Residue by residue on a helical binder for a DUF6922 domain

The target is a DUF6922 domain-containing protein from Candidatus Gottesmanbacteria, and the binder is a 69-residue helical miniprotein. The site poses a mixed chemical problem. Its middle is greasy and aromatic, with phenylalanine, tryptophan, methionine, isoleucine and valine side chains that gain from being shielded from water. Around them sit arginines and histidines, which are polar and, for arginine, positively charged. A binder has to cover the first group without leaving the second unsatisfied. Every structure and every binding outcome described here came out of a model; none was measured.

Target sequence: MENAKLPTSLPREFYRYFWDVNAEKLNPAEHPKYVINRLMNIGNVPSIRWMRQSFSQELIVETVKTVRDFSSTTAMFWAHFYHIPREEVTCMQEPYLSMRRKFWHD
Starting binder sequence: NKEKDEDKEQKKFIKALSKFQKKYGKLAEKKNGKLSEKDIKELKKEAQKYKDIDPDFKDFFDEFIEEAQ

This is the structural model for those sequences.
């Protein structure tokens, strides 16, 4: 498998977003969806730009469609950005929408 | 405490992002993803509000709005 284009280490300035693991040893090429999902939820603009430059659009789109750990606002934003139909995004379907509305007043 | 200050700044950014995404998402849902020029101008104006929180916020979301067309 050709993964020479995928990063094998996380830039040091983004370690703070991965407080639940040893960020220095995190290999984005081995855990791309985890890294993408985390930065989409809580990353700053530089981390999001790095994510988009580091991973293929196909892999990013796959992540948006399939991961469950999104807020509805984050999922809606990225789905629109990548022209992903709302019905193809797992976390924008029931029951996930109903569960998230319990914690949001909009 | 530097961790407390960084948490405060991160919370401001996340709140700003959430407000922008909510406005954007409501327009996109209402218009089935086909935003008018007026809608686009309003979104760019909204993104402008947050450049004091993150100086890259406006430029990033201007790019985002243009790419989403």
């Amino acid at each position: 498998m050709e993964n020479a284009k995928l990063p094998t280490s996380l830039p040091r300035e983004f370690y703070r977003y991965f407080w639940d693991v040893n960020a220095e040893k995190l290999n984005p090429a081995e855990h791309p969806k985890y890294v993408i999902n985390r930065l989409m939820n809580i990353g700053n603009v530089p981390s999001i730009r790095w994510m988009r430059q580091s991973f293929s659009q196909e892999l990013i789109v796959e992540t948006v469609k399939t991961v469950r750990d999104f807020s509805s606002t984050t999922a809606m934003f990225w789905a629109h950005f990548y022209h992903i139909p709302r019905e193809e995004v797992t976390c924008m379907q029931e029951p996930y929408l109903s569960m998230r509305r319990k914690f949001w007043h909009d | 405490n530097k961790e407390k200050d960084e948490d405060k700044e991160q919370k401001k950014f996340i709140k700003a992002l959430s407000k922008f995404q909510k406005k954007y998402g409501k327009l996109a849902e209402k218009k089935n993803g086909k935003l008018s020029e007026k809608d686009i101008k309003e979104l760019k104006k909204e993104a402008q509000k947050y450049k004091d929180i993150d100086p890259d916020f406006k430029d990033f979301f201007d790019e985002f709005i243009e790419e989403a067309q």

On the target, Val45, Ile48, Met76, Phe77, Trp78 and Phe81 form the nonpolar surface, and Arg16, Arg49, Arg52, His80 and His83 lie around it. The starting binder used two helices. From helix 1, Phe13 and Phe20 reached the target's Val45 and Phe77, and Gln10 hydrogen-bonded to the backbone of Ile42. From helix 3, Phe60, Phe61 and Phe64 covered nonpolar residues, while Glu63 and Glu67 formed salt bridges with Arg49 and Arg52. This was the first incumbent, the design each mutant had to beat.

The first mutation was Phe13→Leu, on helix 1. Phe13 had rested against the target's Asn44 and Val45. The mutant was predicted to bind about as well as the incumbent, which stayed in place. The pose shifted: Leu13 made no lasting contact, but the binder's Leu17 took up Asn44 and Val45 as Gln10 lost its hydrogen bond to Ile42. The neighbor's new contacts may have offset the loss.

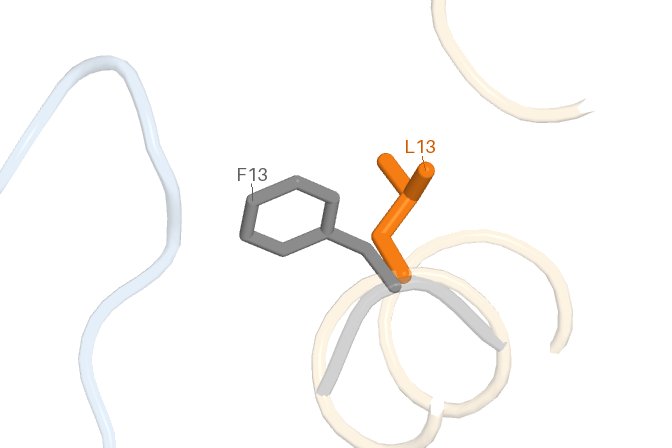
Close-up of Phe13→Leu, with the old binder laid onto the new pose, the old side chain in gray and the new one in orange; no target residue (blue) is close enough to be drawn. In every panel, a dashed line is a polar contact in that particular model; only those that persist from model to model count as bonds in the text.

Next came Phe64→Tyr, on helix 3. Phe64 had covered the target's Phe77 and Phe81. This mutation was predicted to impair binding, and the incumbent was kept. The model gave no trustworthy pose, so new contacts cannot be read. Tyrosine is phenylalanine plus a hydroxyl, so a polar group in a greasy spot is the likely problem.

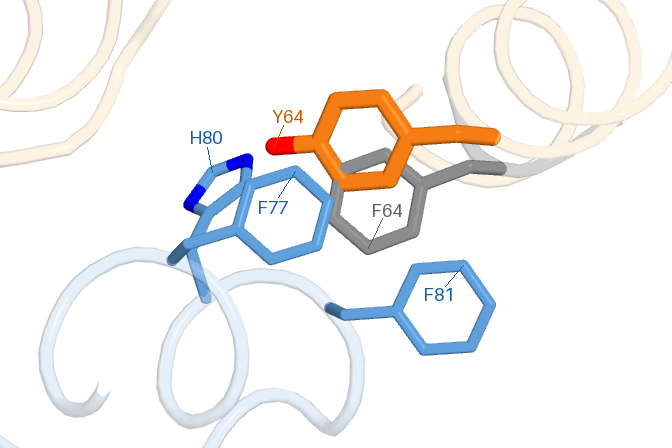
Close-up of Phe64→Tyr near the target's Phe77, His80 and Phe81.

The same residue was then changed by Phe64→Val, a smaller but still nonpolar side chain. The computed effect was neutral, and the incumbent did not change. Val64 still touched the target's Phe77 and Phe81, and the binder's Glu29 gained contact with Met76. Keeping the nonpolar character probably made up for the lost size.

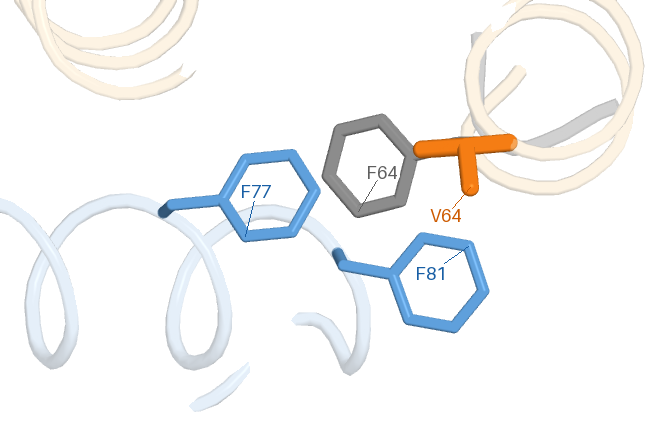
Close-up of Phe64→Val beside the target's Phe77 and Phe81.

Glu67→Arg reversed a charge on helix 3. Glu67 had formed a salt bridge with the target's Arg52 and also lay against Phe81. The mutant was computed to be unfavorable and was set aside. Its pose was not reliable enough to interpret, but placing a positive charge near Arg52 would replace attraction with repulsion, which probably explains the result.

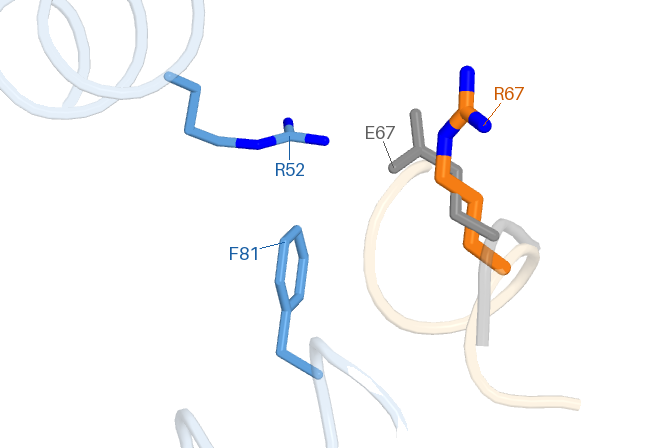
Close-up of Glu67→Arg near the target's Arg52 and Phe81.

A triple mutant combined Glu29→Asp, Phe64→Lys and Glu67→Ser. Glu29, on helix 1, had formed a salt bridge with the target's Arg86; Phe64 covered Phe77 and Phe81; Glu67 paired with Arg52 and touched Phe81. Together the mutations were predicted to impair binding, and the incumbent stood. No dependable pose emerged. Losing nonpolar cover at 64 and the charge at 67 could each have contributed, but the trial cannot divide the blame.

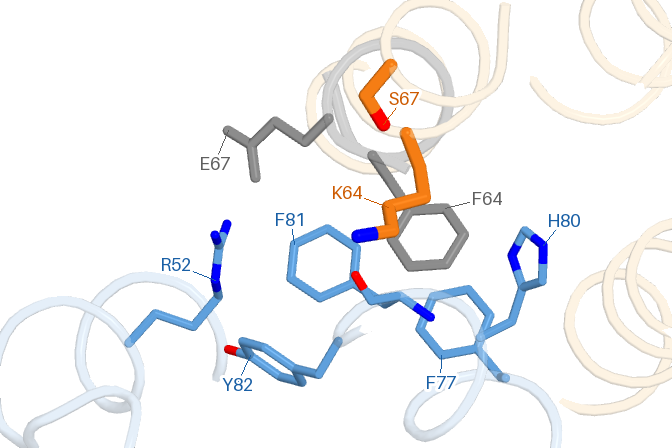
Close-up of Phe64→Lys and Glu67→Ser, laid onto the earlier design's pose, with the target's Arg52, Phe77, His80, Phe81 and Tyr82.

Gln21→Thr, on helix 1, replaced a side chain that had leaned on the target's Phe77. Predicted binding was essentially unchanged, and the incumbent remained. Thr21 kept Phe77 and added Met76, while Asp54 lost Val45 and Phe60 lost Arg49. The smaller residue evidently could still reach the nonpolar surface.

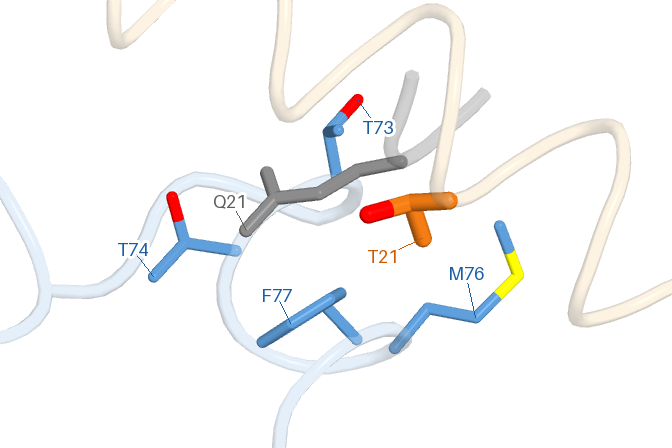
Close-up of Gln21→Thr near the target's Thr73, Thr74, Met76 and Phe77.

Phe60→Gln changed a helix 3 residue that had covered the target's Val45, Ile48 and Arg49. The mutant was computed to be unfavorable, so Phe60 was retained. The new pose could not be trusted. Glutamine is polar and lacks an aromatic ring, making it a likely poor substitute beside valine and isoleucine.

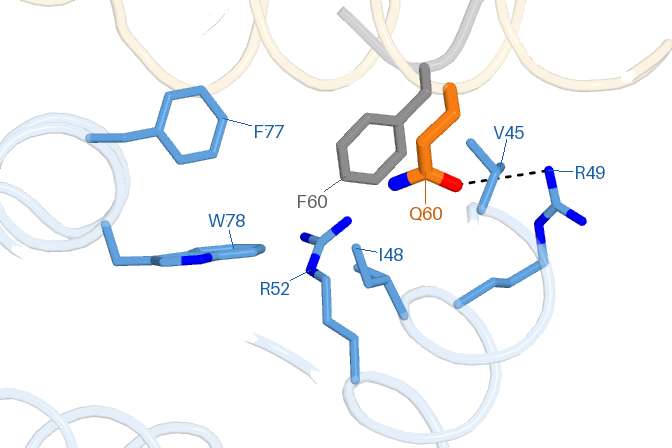
Close-up of Phe60→Gln with the target's Val45, Ile48, Arg49, Arg52, Phe77 and Trp78.

Lys22→Asn, on helix 1, altered a residue with no lasting contact to the target. The prediction showed no real change, and the incumbent was kept. Asn22 only grazed Thr73. Elsewhere, Gln10 gave up its hydrogen bond to Ile42 but touched Arg16, Ala28 reached Met76, and Glu63 lost its salt bridge with Arg49. A residue with little contact had little to lose.

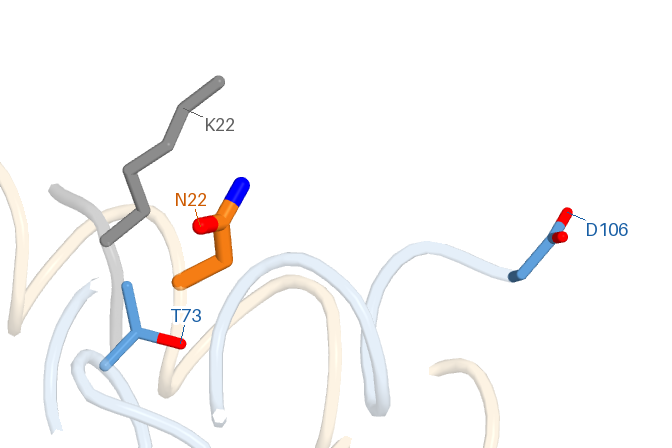
Close-up of Lys22→Asn near the target's Thr73 and Asp106.

Gly25→Ile, also on helix 1, gave a side chain to a residue that had none and had merely brushed the target's Met76. This mutation was predicted to improve binding by a large margin, and the mutant became the incumbent. Ile25 contacted Thr73, Met76, Phe77 and His80. Phe61 lost Phe77 and Glu63 lost its salt bridge with Arg49, yet the new nonpolar cover probably outweighed both.

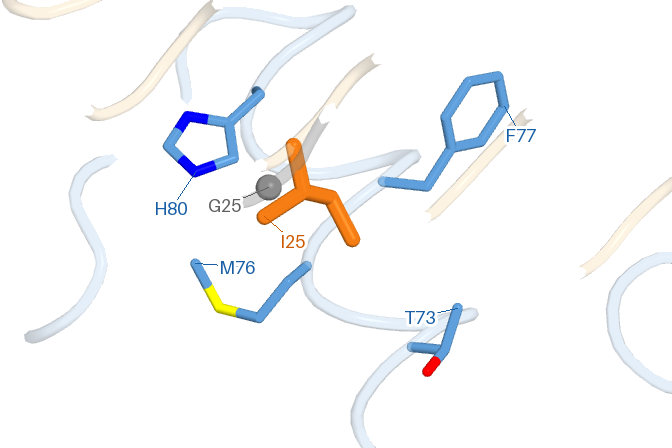
Close-up of Gly25→Ile among the target's Thr73, Met76, Phe77 and His80.

With Ile25 in place, Lys22→Asn was tried again. In this incumbent, Lys22 did touch the target's Thr73. This time the mutation was computed to be strongly unfavorable, and Lys22 stayed. Asn22 formed a hydrogen bond to Thr73, and Phe13 gained contact with Gly43, so the contacts do not explain the drop. What the pair of trials does show is that a mutation's effect can depend on the design around it.

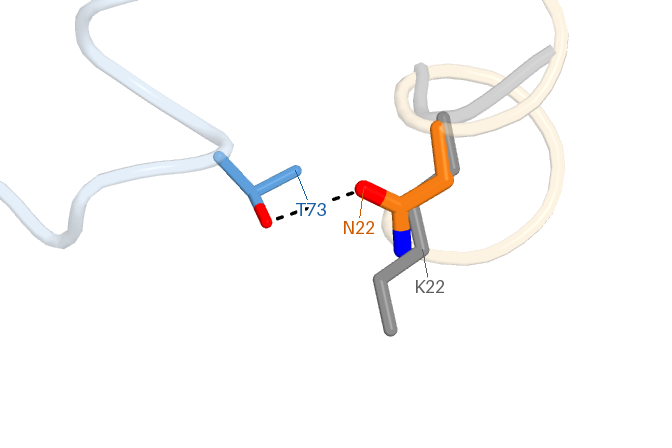
Close-up of Lys22→Asn, in the design carrying Ile25, beside the target's Thr73.

Phe64→Glu returned to helix 3, where Phe64 now covered the target's Phe77, Trp78 and Phe81. The mutant was predicted to bind less well, and the incumbent held. Glu64 formed a salt bridge with Arg52 and still touched Phe81, but lost Phe77 and Trp78. The backbone of Ala68 gained a hydrogen bond to His83, Tyr24 reached His80, and Glu67 lost Phe81. The new charge pairing apparently did not repay the lost nonpolar cover.

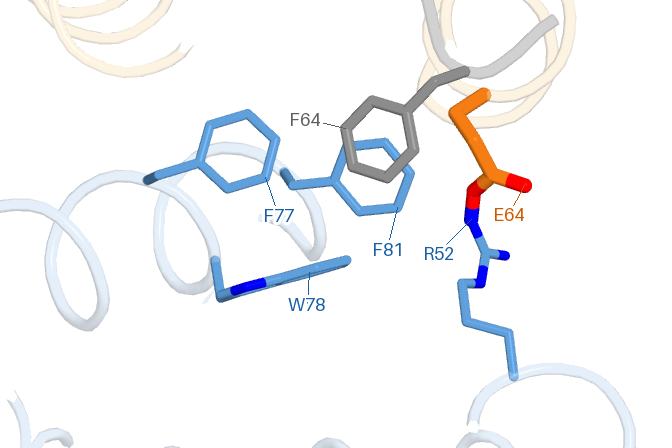
Close-up of Phe64→Glu with the target's Arg52, Phe77, Trp78 and Phe81.

Phe64→Leu put a different nonpolar side chain against the same three target residues. It was predicted to improve binding, and the mutant, with Ile25 and Leu64, became the incumbent. Leu64 kept Phe77, Trp78 and Phe81 and added Arg52, while Phe61 regained Phe77. The fuller set of contacts from a nonpolar side chain is a plausible reason.

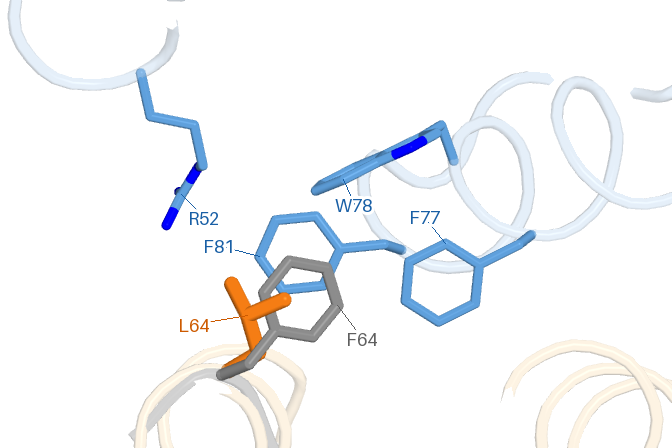
Close-up of Phe64→Leu with the target's Arg52, Phe77, Trp78 and Phe81.

Another triple mutant joined Glu6→Ile, Glu29→Gln and Leu64→Gly. Glu6, on helix 1, had met the target's Arg16 through a salt bridge and a backbone hydrogen bond; Glu29 had hydrogen-bonded to His80; Leu64 covered the aromatic cluster and Arg52. The combination was computed to be far less favorable and was dropped. Ile6 kept only nonpolar contact with Arg16, Gln29 moved to Met76, and Gly64 hardly reached Phe81. Gln10 also lost its hydrogen bond to Ile42. Lost charge and lost nonpolar cover both fit the result, but their shares are unknown.

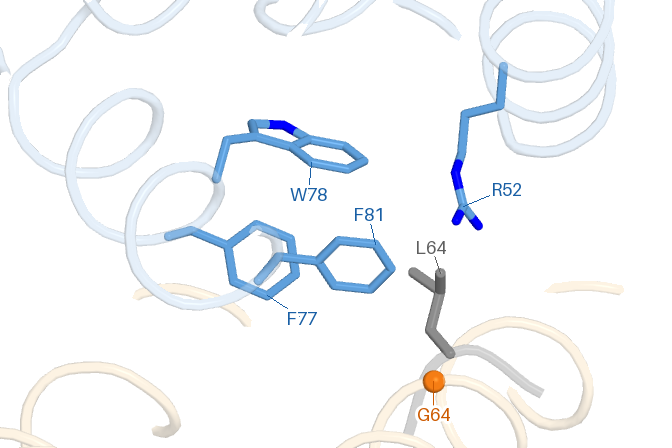
Close-up of Leu64→Gly with the target's Arg52, Phe77, Trp78 and Phe81.

Three helix 1 mutations then came together: Ile14→Val, Gln21→Met and Ala28→Gly. The old residues had touched the target's Ile42, Phe77 and His80, respectively. The mutant was predicted to bind much more weakly, leaving the incumbent unchanged. Val14 lost its contact, Met21 held Phe77 and added Thr73, and Gly28 only skimmed His80. Glu29 also lost His80, and Phe61 lost Phe77. Trimmed side chains at 14 and 28 may have hurt, but no single mutation can be blamed.

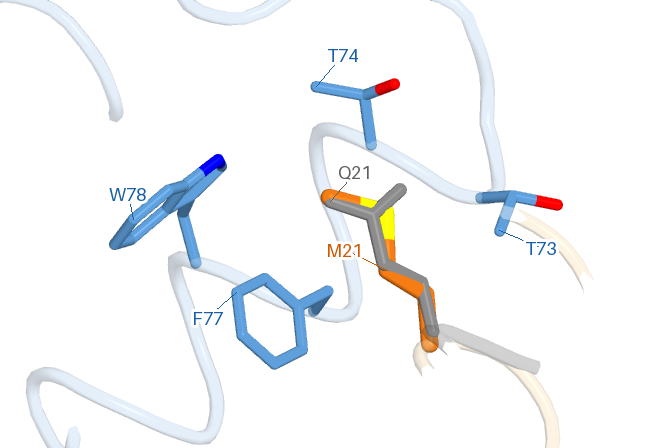
Close-up of Gln21→Met near the target's Thr73, Thr74, Phe77 and Trp78.

Leu64→Gln tested a polar side chain where Leu64 covered the target's Arg52, Phe77, Trp78 and Phe81. It was computed to be strongly unfavorable, and Leu64 was kept. Gln64 hydrogen-bonded to Arg52 and touched Phe81, but Phe77 and Trp78 were lost. Phe20 and Phe61 also let go of Phe77, and Glu67 of Phe81. As with Glu64, a polar link to Arg52 seemingly could not replace nonpolar cover.

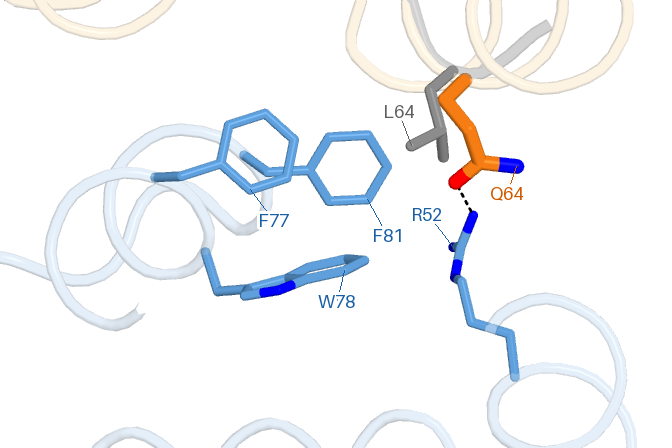
Close-up of Leu64→Gln with the target's Arg52, Phe77, Trp78 and Phe81.

Leu17→Phe enlarged a helix 1 residue that had no lasting contact with the target. The mutant was predicted to be on a par with the incumbent, so Leu17 remained. Phe17 met Ile48, Phe77 and Trp78, Phe13 added Ile48, and Glu29 exchanged its hydrogen bond to His80 for a salt bridge with Arg86. Asp54 and Asp56 both lost Val45, which may have offset the gains.

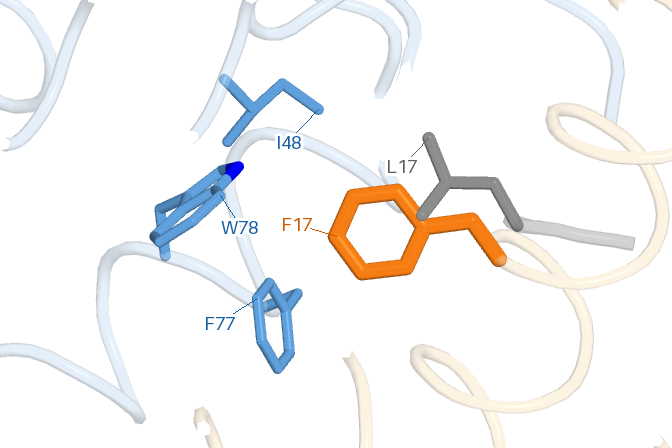
Close-up of Leu17→Phe with the target's Ile48, Phe77 and Trp78.

The next mutant carried Leu17→Ile, Gln21→Val and Leu64→Phe. Leu17 had no lasting contact, Gln21 touched the target's Phe77, and Leu64 covered Arg52 and the aromatic cluster. Binding was predicted to be greatly impaired, and the incumbent stayed. Ile17 still found no partner, Val21 kept Phe77, and Phe64 kept Phe77 and Phe81 but not Trp78 or Arg52. Phe20 and Tyr24 lost Phe77, and Lys22 lost Thr73. The thinner nonpolar cover fits the direction of the result, though the mutations cannot be separated.

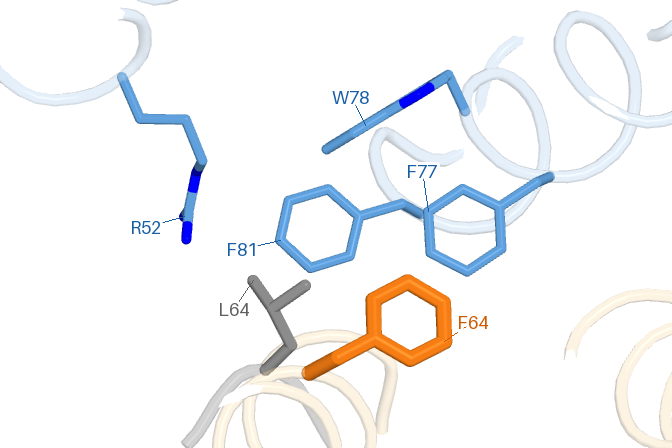
Close-up of Leu64→Phe with the target's Arg52, Phe77, Trp78 and Phe81.

Ser18→Asn changed a small polar residue on helix 1 that had just grazed the target's Thr73. The computed effect was neutral, and the incumbent was retained. Asn18 made the same marginal contact, consistent with one polar side chain replacing another at the edge.

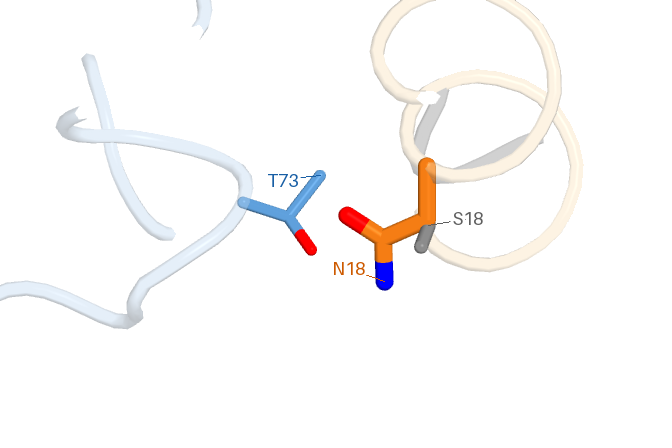
Close-up of Ser18→Asn near the target's Thr73.

The last mutant combined Gln10→His, Leu17→Phe and Ala28→Phe, all on helix 1. Gln10 had hydrogen-bonded to the target's Arg16 and to the backbone of Ile42, Leu17 had no lasting contact, and Ala28 touched His80. Together they were predicted to improve binding, and the mutant became the incumbent. His10 kept the Ile42 hydrogen bond and gained Tyr17, Phe17 reached Ile48, Phe77 and Trp78, and Phe28 covered His80 and His83. Asp54 and Asp56 lost Val45, and Phe61 lost Phe77. Added aromatic surface is the likely benefit. Leu17→Phe alone had been neutral, so the gain depended on His10, Phe28 or the combination.

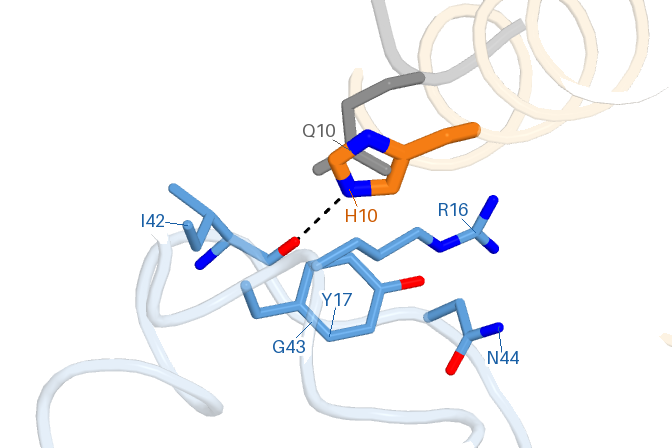
Close-up of Gln10→His with the target's Arg16, Tyr17, Ile42, Gly43 and Asn44.

This was the best design overall, predicted to bind far better than the starting binder. It carries His10, Phe17, Ile25, Phe28 and Leu64.

Final binder sequence: NKEKDEDKEHKKFIKAFSKFQKKYIKLFEKKNGKLSEKDIKELKKEAQKYKDIDPDFKDFFDELIEEAQ

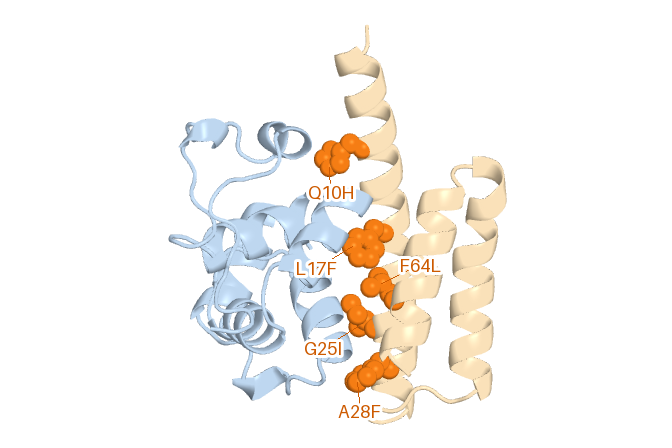
The whole final complex, with the target in pale blue, the binder in pale orange, and the side chains that differ from the start as orange spheres.

What this target wants, according to the predictions, is a continuous nonpolar face with charges placed at its border. Position 25 favored isoleucine over glycine, the clearest single gain. Position 64 favored a nonpolar side chain, with leucine best; valine matched phenylalanine in the starting design, whereas tyrosine, glutamate and glutamine were all unfavorable, even when the last two engaged the target's Arg52. Lysine and glycine also appeared there only in losing combinations. Position 60 favored phenylalanine over glutamine beside Val45 and Ile48.

Near Arg52, the predictions favored keeping glutamate at position 67 and avoiding arginine. Glu63, which pairs with Arg49 in the final model, was never mutated, so its value is untested. Lys22 was worth keeping once Ile25 was present, for reasons the contacts leave open. His10, Phe17 and Phe28 are best treated as a set, since only Phe17 was tried alone.

Other positions gave softer lessons. Phe13→Leu, Gln21→Thr and Ser18→Asn were each neutral in their own settings, while changes at 6, 14 and 29 came only in losing groups and remain unresolved. The predictions favor filling gaps over the target's Phe77, Trp78 and His80 with nonpolar or aromatic side chains, keeping negative charge near Arg52, and avoiding polar replacements in the greasy center.